# A minibinder against a strand of a DUF1508 protein

A tryptophan marks the binding site of this DUF1508 domain-containing protein from Sphingomonadales. It lies on a β-strand, followed by phenylalanine and glycine, with helices and loops nearby. The binder was an 82-residue miniprotein. All structures and binding changes described here were computational predictions, not experimental observations.

Target: MPDDSRLRDHARDHRLRYEWRTWRDDTHWHAEARLWRGGQSIAWFGTSTREGEQRALDLATDLVIGPPLGPDRVEERINLVDPARPSRRPTR

Starting binder: MDFKFKPVLLGKILEIEIKGKEKPSVLIRIIKENGEEREEEYEVEDGEKIRIELKSKGKYFFKIEVKTKDHDYYAYFLVNVN

Initially, the binder's seventh strand paired with that target strand. Binder Asp72, Tyr74 and Tyr76 made backbone hydrogen bonds to target Ser48, Gly46 and Trp44, respectively. Alongside, the binder's first strand met target Phe45, Pro67, Leu69 and Arg77.

## F61L/D72Y/L78Y

F61L/D72Y/L78Y appeared, in the model, to impair binding severely, and the starting design was kept. Binder Phe61, on the sixth strand, had rested against target Trp44 and Val81, while binder Asp72 paired with target Ser48 and binder Leu78 met target Asn79. The variant could not be placed reliably. Losing an aromatic partner for the tryptophan may have mattered, but the changes were not separated.

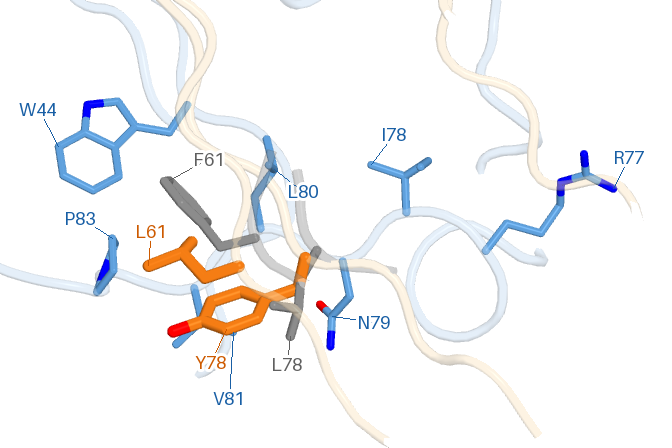
L78Y and F61L, with old side chains in gray, new ones in orange and target residues, including Trp44, Asn79 and Val81, in blue. The close-ups each come from a single predicted structure, whose polar contacts are dashed; a bond that most other predictions lack is treated as absent in the text.

## A75F/F77Q/N80Y

A75F/F77Q/N80Y was predicted to weaken binding greatly and was dropped. Along the pairing strand, binder Ala75 had contacted target Phe45, binder Phe77 had covered target Ile78, and binder Asn80 had grazed target Arg77. With no dependable arrangement of the complex, the cause remained unclear.

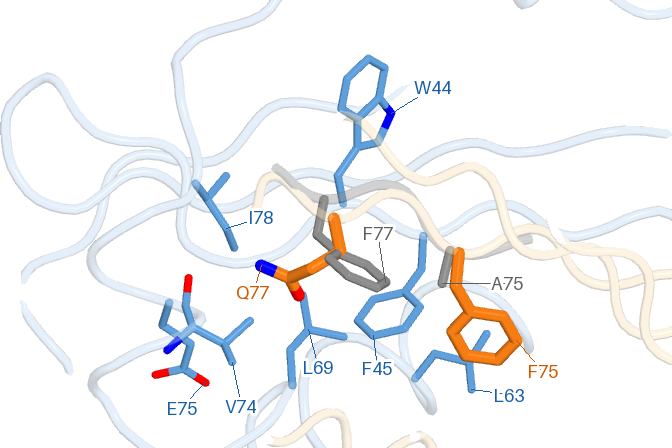
F77Q and A75F near target Phe45 and Ile78, with the variant laid onto the earlier pose.

## F5I/H71Y

In predicted binding, F5I/H71Y made the binder far inferior to the best design so far. Binder Phe5, on the first strand, had lain against target Phe45 and Leu69. Binder His71, in a loop, had hydrogen-bonded to target Thr49 and touched Glu51 and Leu59. The new placement was uncertain; isoleucine lacks an aromatic face, and tyrosine cannot reproduce histidine's hydrogen-bond geometry, so either could have contributed.

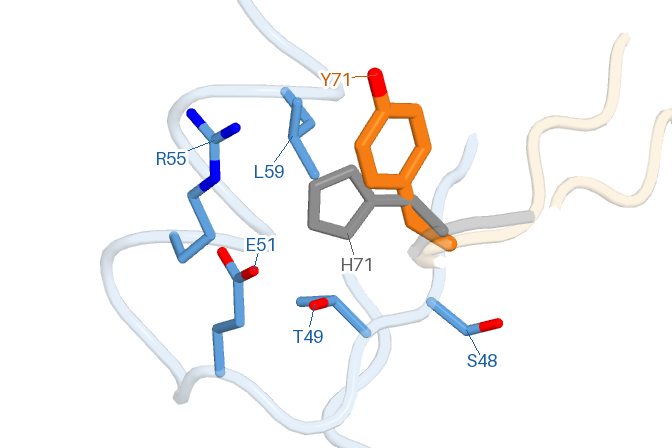
H71Y beside target Thr49, Glu51 and Leu59.

## F3Y/D72Q

With F3Y/D72Q, affinity was expected to fall steeply. Binder Phe3, in the N-terminal loop, had leaned on target Leu63, and binder Asp72 had bonded to target Ser48 through its backbone. No convincing complex emerged. Glutamine can make the same backbone bond, and tyrosine retains the ring, so the old contacts offered little explanation.

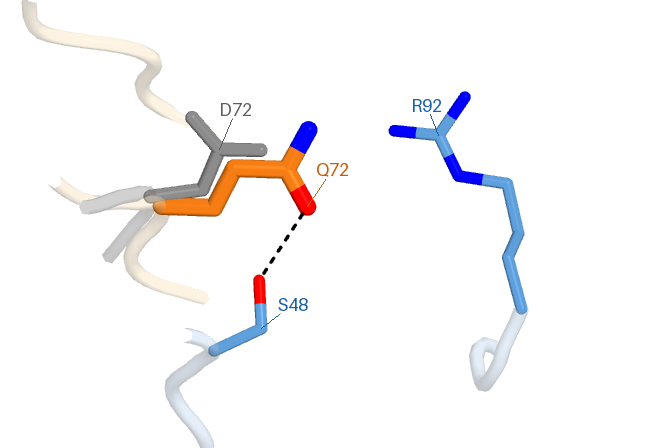
D72Q with target Ser48 and Arg92.

## H71D/N80E

H71D/N80E appeared to damage modelled binding badly, and the starting design remained the best so far. The complex was again poorly defined. Binder Asn80 had only brushed target Arg77, whereas binder His71 had been well engaged. Aspartate there may have fitted poorly, being too short to cover target Leu59 and sharing the charge of target Glu51.

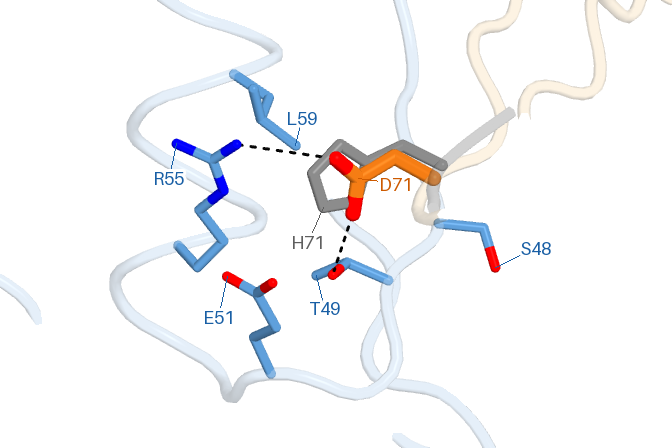
H71D among target Thr49, Glu51, Arg55 and Leu59.

## Y74I/L78E

Y74I/L78E sharply weakened predicted binding and was set aside. Binder Tyr74 had stretched across target Gly46, Thr47 and Ser48, and binder Leu78 had adjoined target Asn79. Aromatic rings often shelter a glycine on the neighbouring strand, which isoleucine does less well. That explanation remained tentative, since the variant had no trustworthy placement and also replaced Leu78.

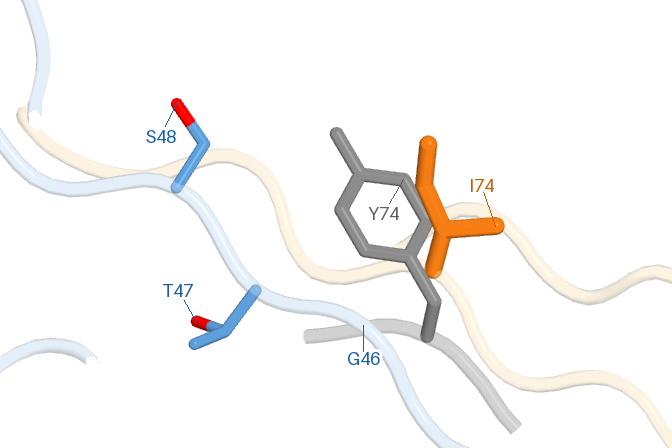
Y74I over target Gly46, Thr47 and Ser48.

## M1S/F3I/K4R

In predicted binding, M1S/F3I/K4R made the binder superior to the starting design, and all three changes were carried forward. Binder position 1 had no persistent contact before or after. Binder Ile3 touched target Leu63 more lightly than phenylalanine had, and binder Arg4 met target Pro67 as lysine had. The binder shifted on the target, but these contacts did not explain the gain.

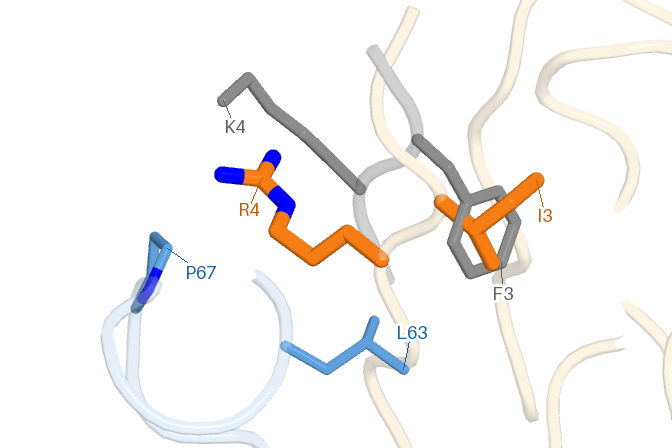
K4R and F3I beside target Pro67 and Leu63.

## P7L/I30Q

With P7L/I30Q, affinity was expected to rise, and this became the best design so far. Binder Pro7 had rested on target Leu69. In a shifted complex, binder Leu7 kept that contact, reached target Ile78 and formed a backbone hydrogen bond with target Leu69. Leucine has the backbone NH that proline lacks, a plausible source of the gain. Binder position 30, on the third strand, made no steady contact in either form, though its contribution was not isolated.

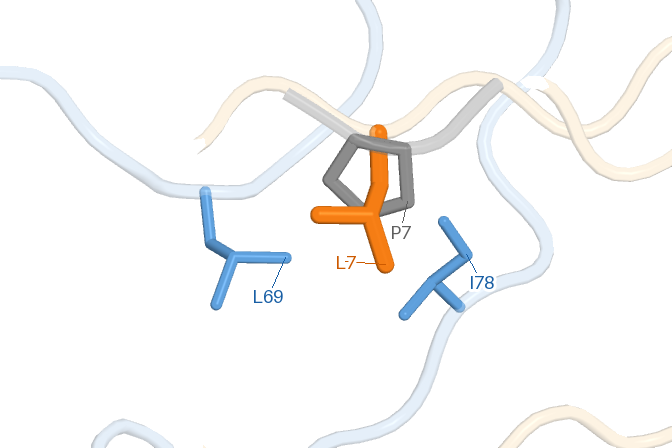
P7L with target Leu69 and Ile78.

## I3V/Y73F

I3V/Y73F appeared to impair modelled binding and was not retained. Binder Val3 skimmed target Leu63 as isoleucine had, and binder Phe73, like the tyrosine, lay against target Thr47 and Leu63. The binder moved somewhat, but these unchanged contacts did not reveal why losing a methyl and a hydroxyl was unfavorable.

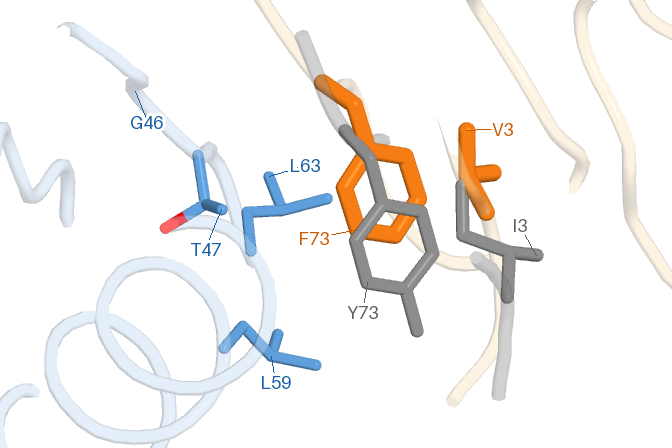
Y73F and I3V near target Thr47, Leu59 and Leu63.

## S1N/A75Y/Y76M

S1N/A75Y/Y76M had essentially no effect on predicted binding, so the best design so far stood. Binder position 1 remained peripheral, and binder Tyr75 contacted target Phe45 as alanine had. Binder Met76 preserved the backbone bond and side-chain contact with target Trp44 and also reached Phe45, while a shift separated binder Leu7's side chain from target Leu69. Position 75 could evidently accommodate a ring, so bulk alone was unlikely to explain the earlier result with A75F.

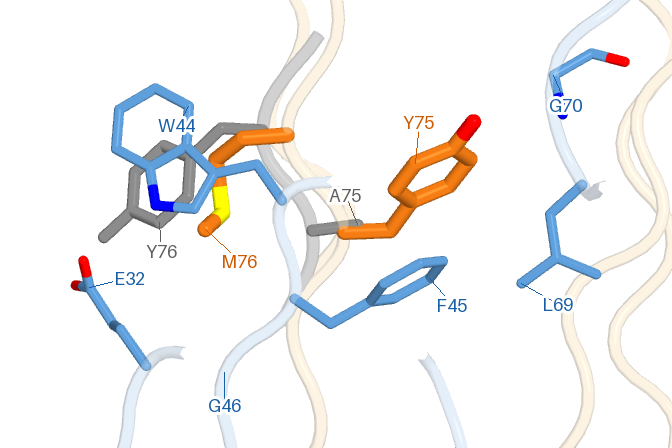
Y76M and A75Y beside target Glu32, Trp44 and Phe45.

## L14R/Y76L

In computed binding, L14R/Y76L left the binder far inferior to the best design so far. Binder Leu14, on the second strand, had grazed target Ile78; arginine found no stable partner. Binder Leu76 kept both interactions with target Trp44, but the complex shifted, and binder Leu7 and Tyr74 lost side-chain contact with target Leu69 and Thr47, respectively. Since methionine had been tolerated at 76, leucine's branched shape or the new arginine seemed likelier causes than the missing ring.

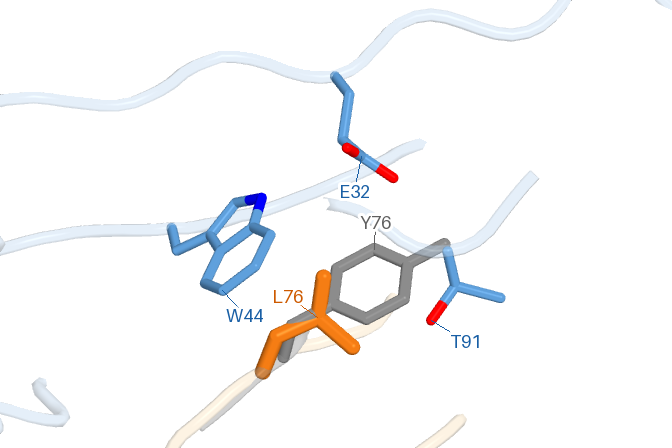
Y76L near target Glu32 and Trp44, with the old binder laid onto the new pose.

## F5W/D72S/V79D

With F5W/D72S/V79D, affinity was expected to drop markedly, and the design was discarded. Binder Phe5 had nestled among target Phe45, Leu63 and Leu69, whereas tryptophan merely brushed Leu63 in a displaced complex. Binder Ser72 kept the backbone bond to target Ser48, and binder position 79 had no lasting contact either way. The larger ring probably fitted this hydrophobic patch poorly.

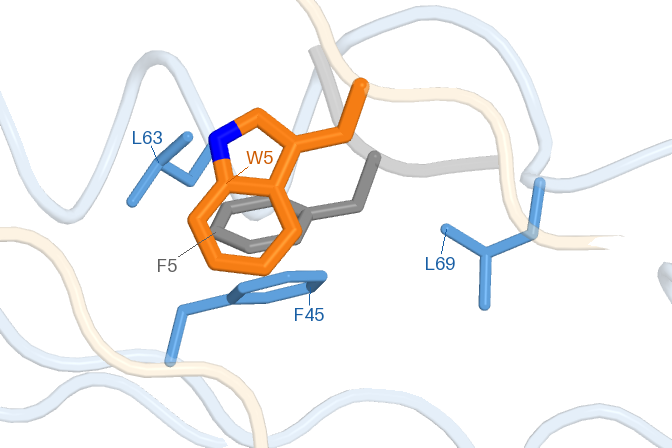
F5W with target Phe45, Leu63 and Leu69.

## F5H/D72E

F5H/D72E appeared to erode modelled binding heavily and was rejected. Binder His5 only skimmed target Phe45 and Leu69, and binder Glu72 lost the backbone bond to target Ser48. As the binder moved, its Leu9 reached target Ile78, but its Leu7 and His71 lost side-chain contact with target Leu69 and Thr49, respectively. A polar ring in the hydrophobic patch and a loosened strand end could both have contributed.

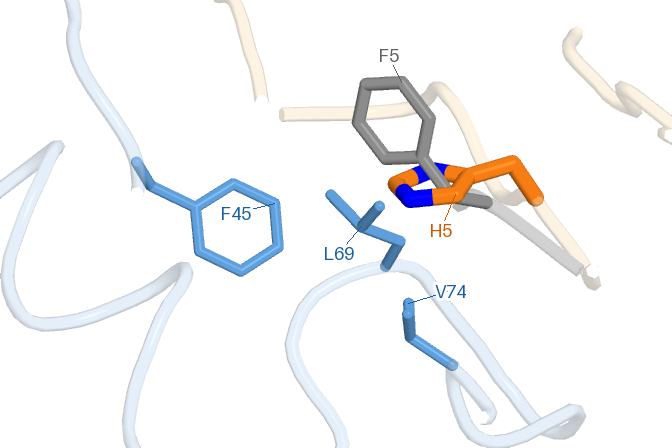
F5H near target Phe45 and Leu69, with the old binder laid onto the new pose.

## R4I/L7M

R4I/L7M left predicted binding about the same and was not adopted. Binder Ile4 gave up arginine's contact with target Pro67. Binder Met7 lost target Ile78 but retained the contact and backbone bond with Leu69, while binder Tyr76 gained target Phe45. This was consistent with the backbone at position 7 mattering more than the exact side chain.

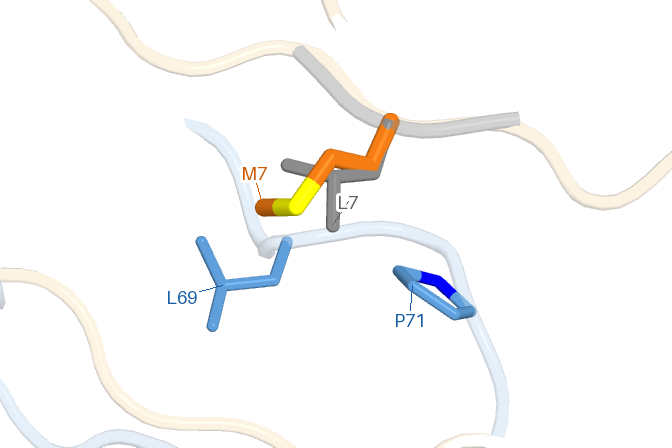
L7M beside target Leu69 and Pro71, with the old binder laid onto the new pose.

## Y74F/F77E

In predicted binding, Y74F/F77E made the binder superior to the best design so far, and both changes were kept. Binder Phe74 lost tyrosine's contact with target Glu32 but still covered Gly46 and Thr47 and kept its backbone bond. Binder Glu77 exchanged hydrophobic contacts with target Ile78 and Leu80 for a salt bridge to target Arg77. In the shifted complex, binder Tyr76 gained target Glu32 and Phe45, while the side chains of binder Phe5 and Leu7 left target Leu69. The charge pair, unavailable to the earlier glutamine, plausibly helped, although neither change was tested alone.

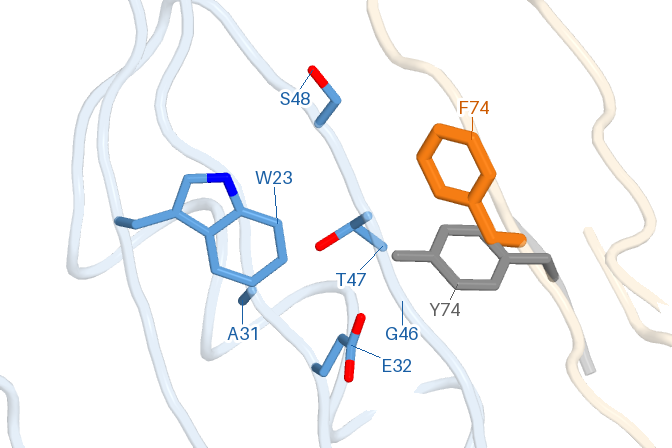
Y74F with target Glu32, Gly46 and Thr47.

## R4S/F5E/K6M

With R4S/F5E/K6M, affinity was expected to fall substantially, and the changes were abandoned. Binder Arg4 had lightly touched target Asp62, Gly66 and Pro67, binder Lys6 had grazed target Asp72, and binder Phe5 had sat against target Phe45 and Leu63. None of the replacements held a steady contact, and the binder docked differently. A carboxylate was probably ill suited to the hydrophobic patch.

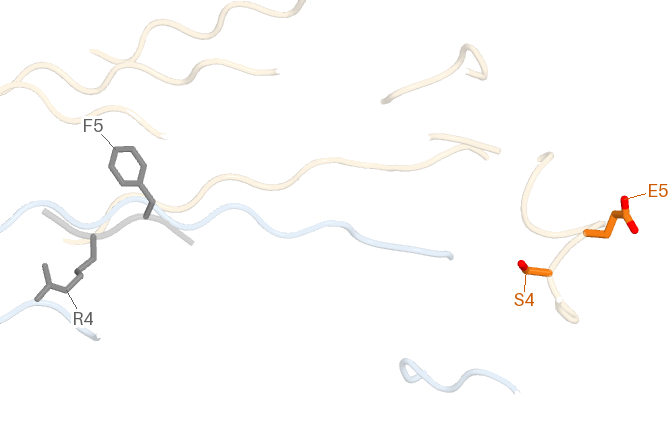
F5E and R4S, with the old binder laid onto the new pose and no target residue close enough to draw.

## R4N/Y73H

R4N/Y73H appeared to impair modelled binding and was not kept. Binder Asn4 settled against target Pro67, but binder His73 retained only target Leu63, losing Thr47. The complex shifted, and binder Glu77 lost its salt bridge. Histidine and the earlier phenylalanine both lack tyrosine's full reach and hydroxyl, which may have mattered, though each came with another change.

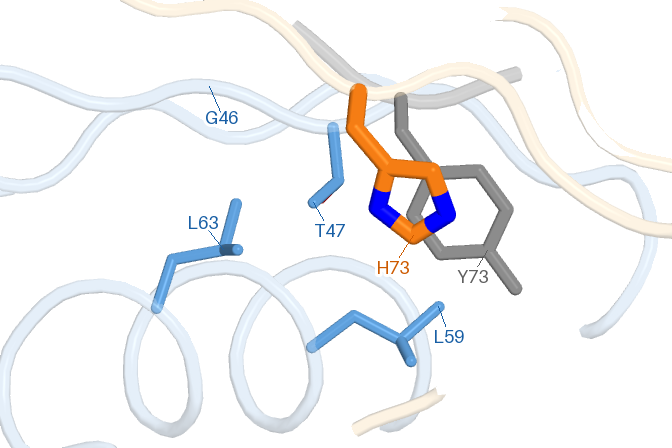
Y73H beside target Thr47, Leu59 and Leu63.

## What the target wants from a binder

The best design overall carried M1S/F3I/K4R/P7L/I30Q/Y74F/F77E. It was predicted to bind far better than the starting design, with a confidently modelled interface.

Final binder: SDIRFKLVLLGKILEIEIKGKEKPSVLIRQIKENGEEREEEYEVEDGEKIRIELKSKGKYFFKIEVKTKDHDYFAYELVNVN

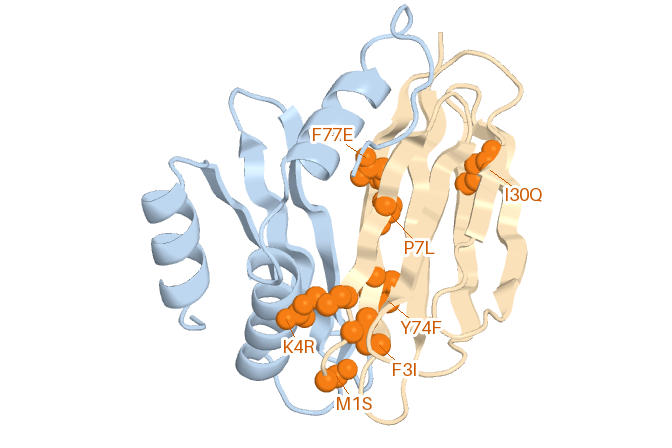
The whole final complex, with the target pale blue, the binder pale orange and side chains that differ from the start as orange spheres.

The predictions favored a binder strand paired through positions 72, 74 and 76 with target Ser48, Gly46 and Trp44. Along it, they favored aspartate at 72, tyrosine at 73 against target Thr47 and Leu63, an aromatic ring at 74 over target Gly46, tyrosine or possibly methionine at 76, and glutamate at 77 facing target Arg77. Around it, binder Phe5 met target Phe45 and Leu63, binder Phe61 met target Trp44, and binder His71 hydrogen-bonded to target Thr49. Binder Val8 and Val79 added contacts with target Glu76 and Leu80. Leucine or methionine seemed preferable to proline at binder position 7, although Leu7 was not among the final interface's main contacts.

The predictions argued most consistently against replacing binder Phe5, whether with an aliphatic, larger, polar or charged residue. Every design that altered binder His71, Asp72 or Tyr73 also fared worse. Because changes always came in groups, each of these preferences remained an inference.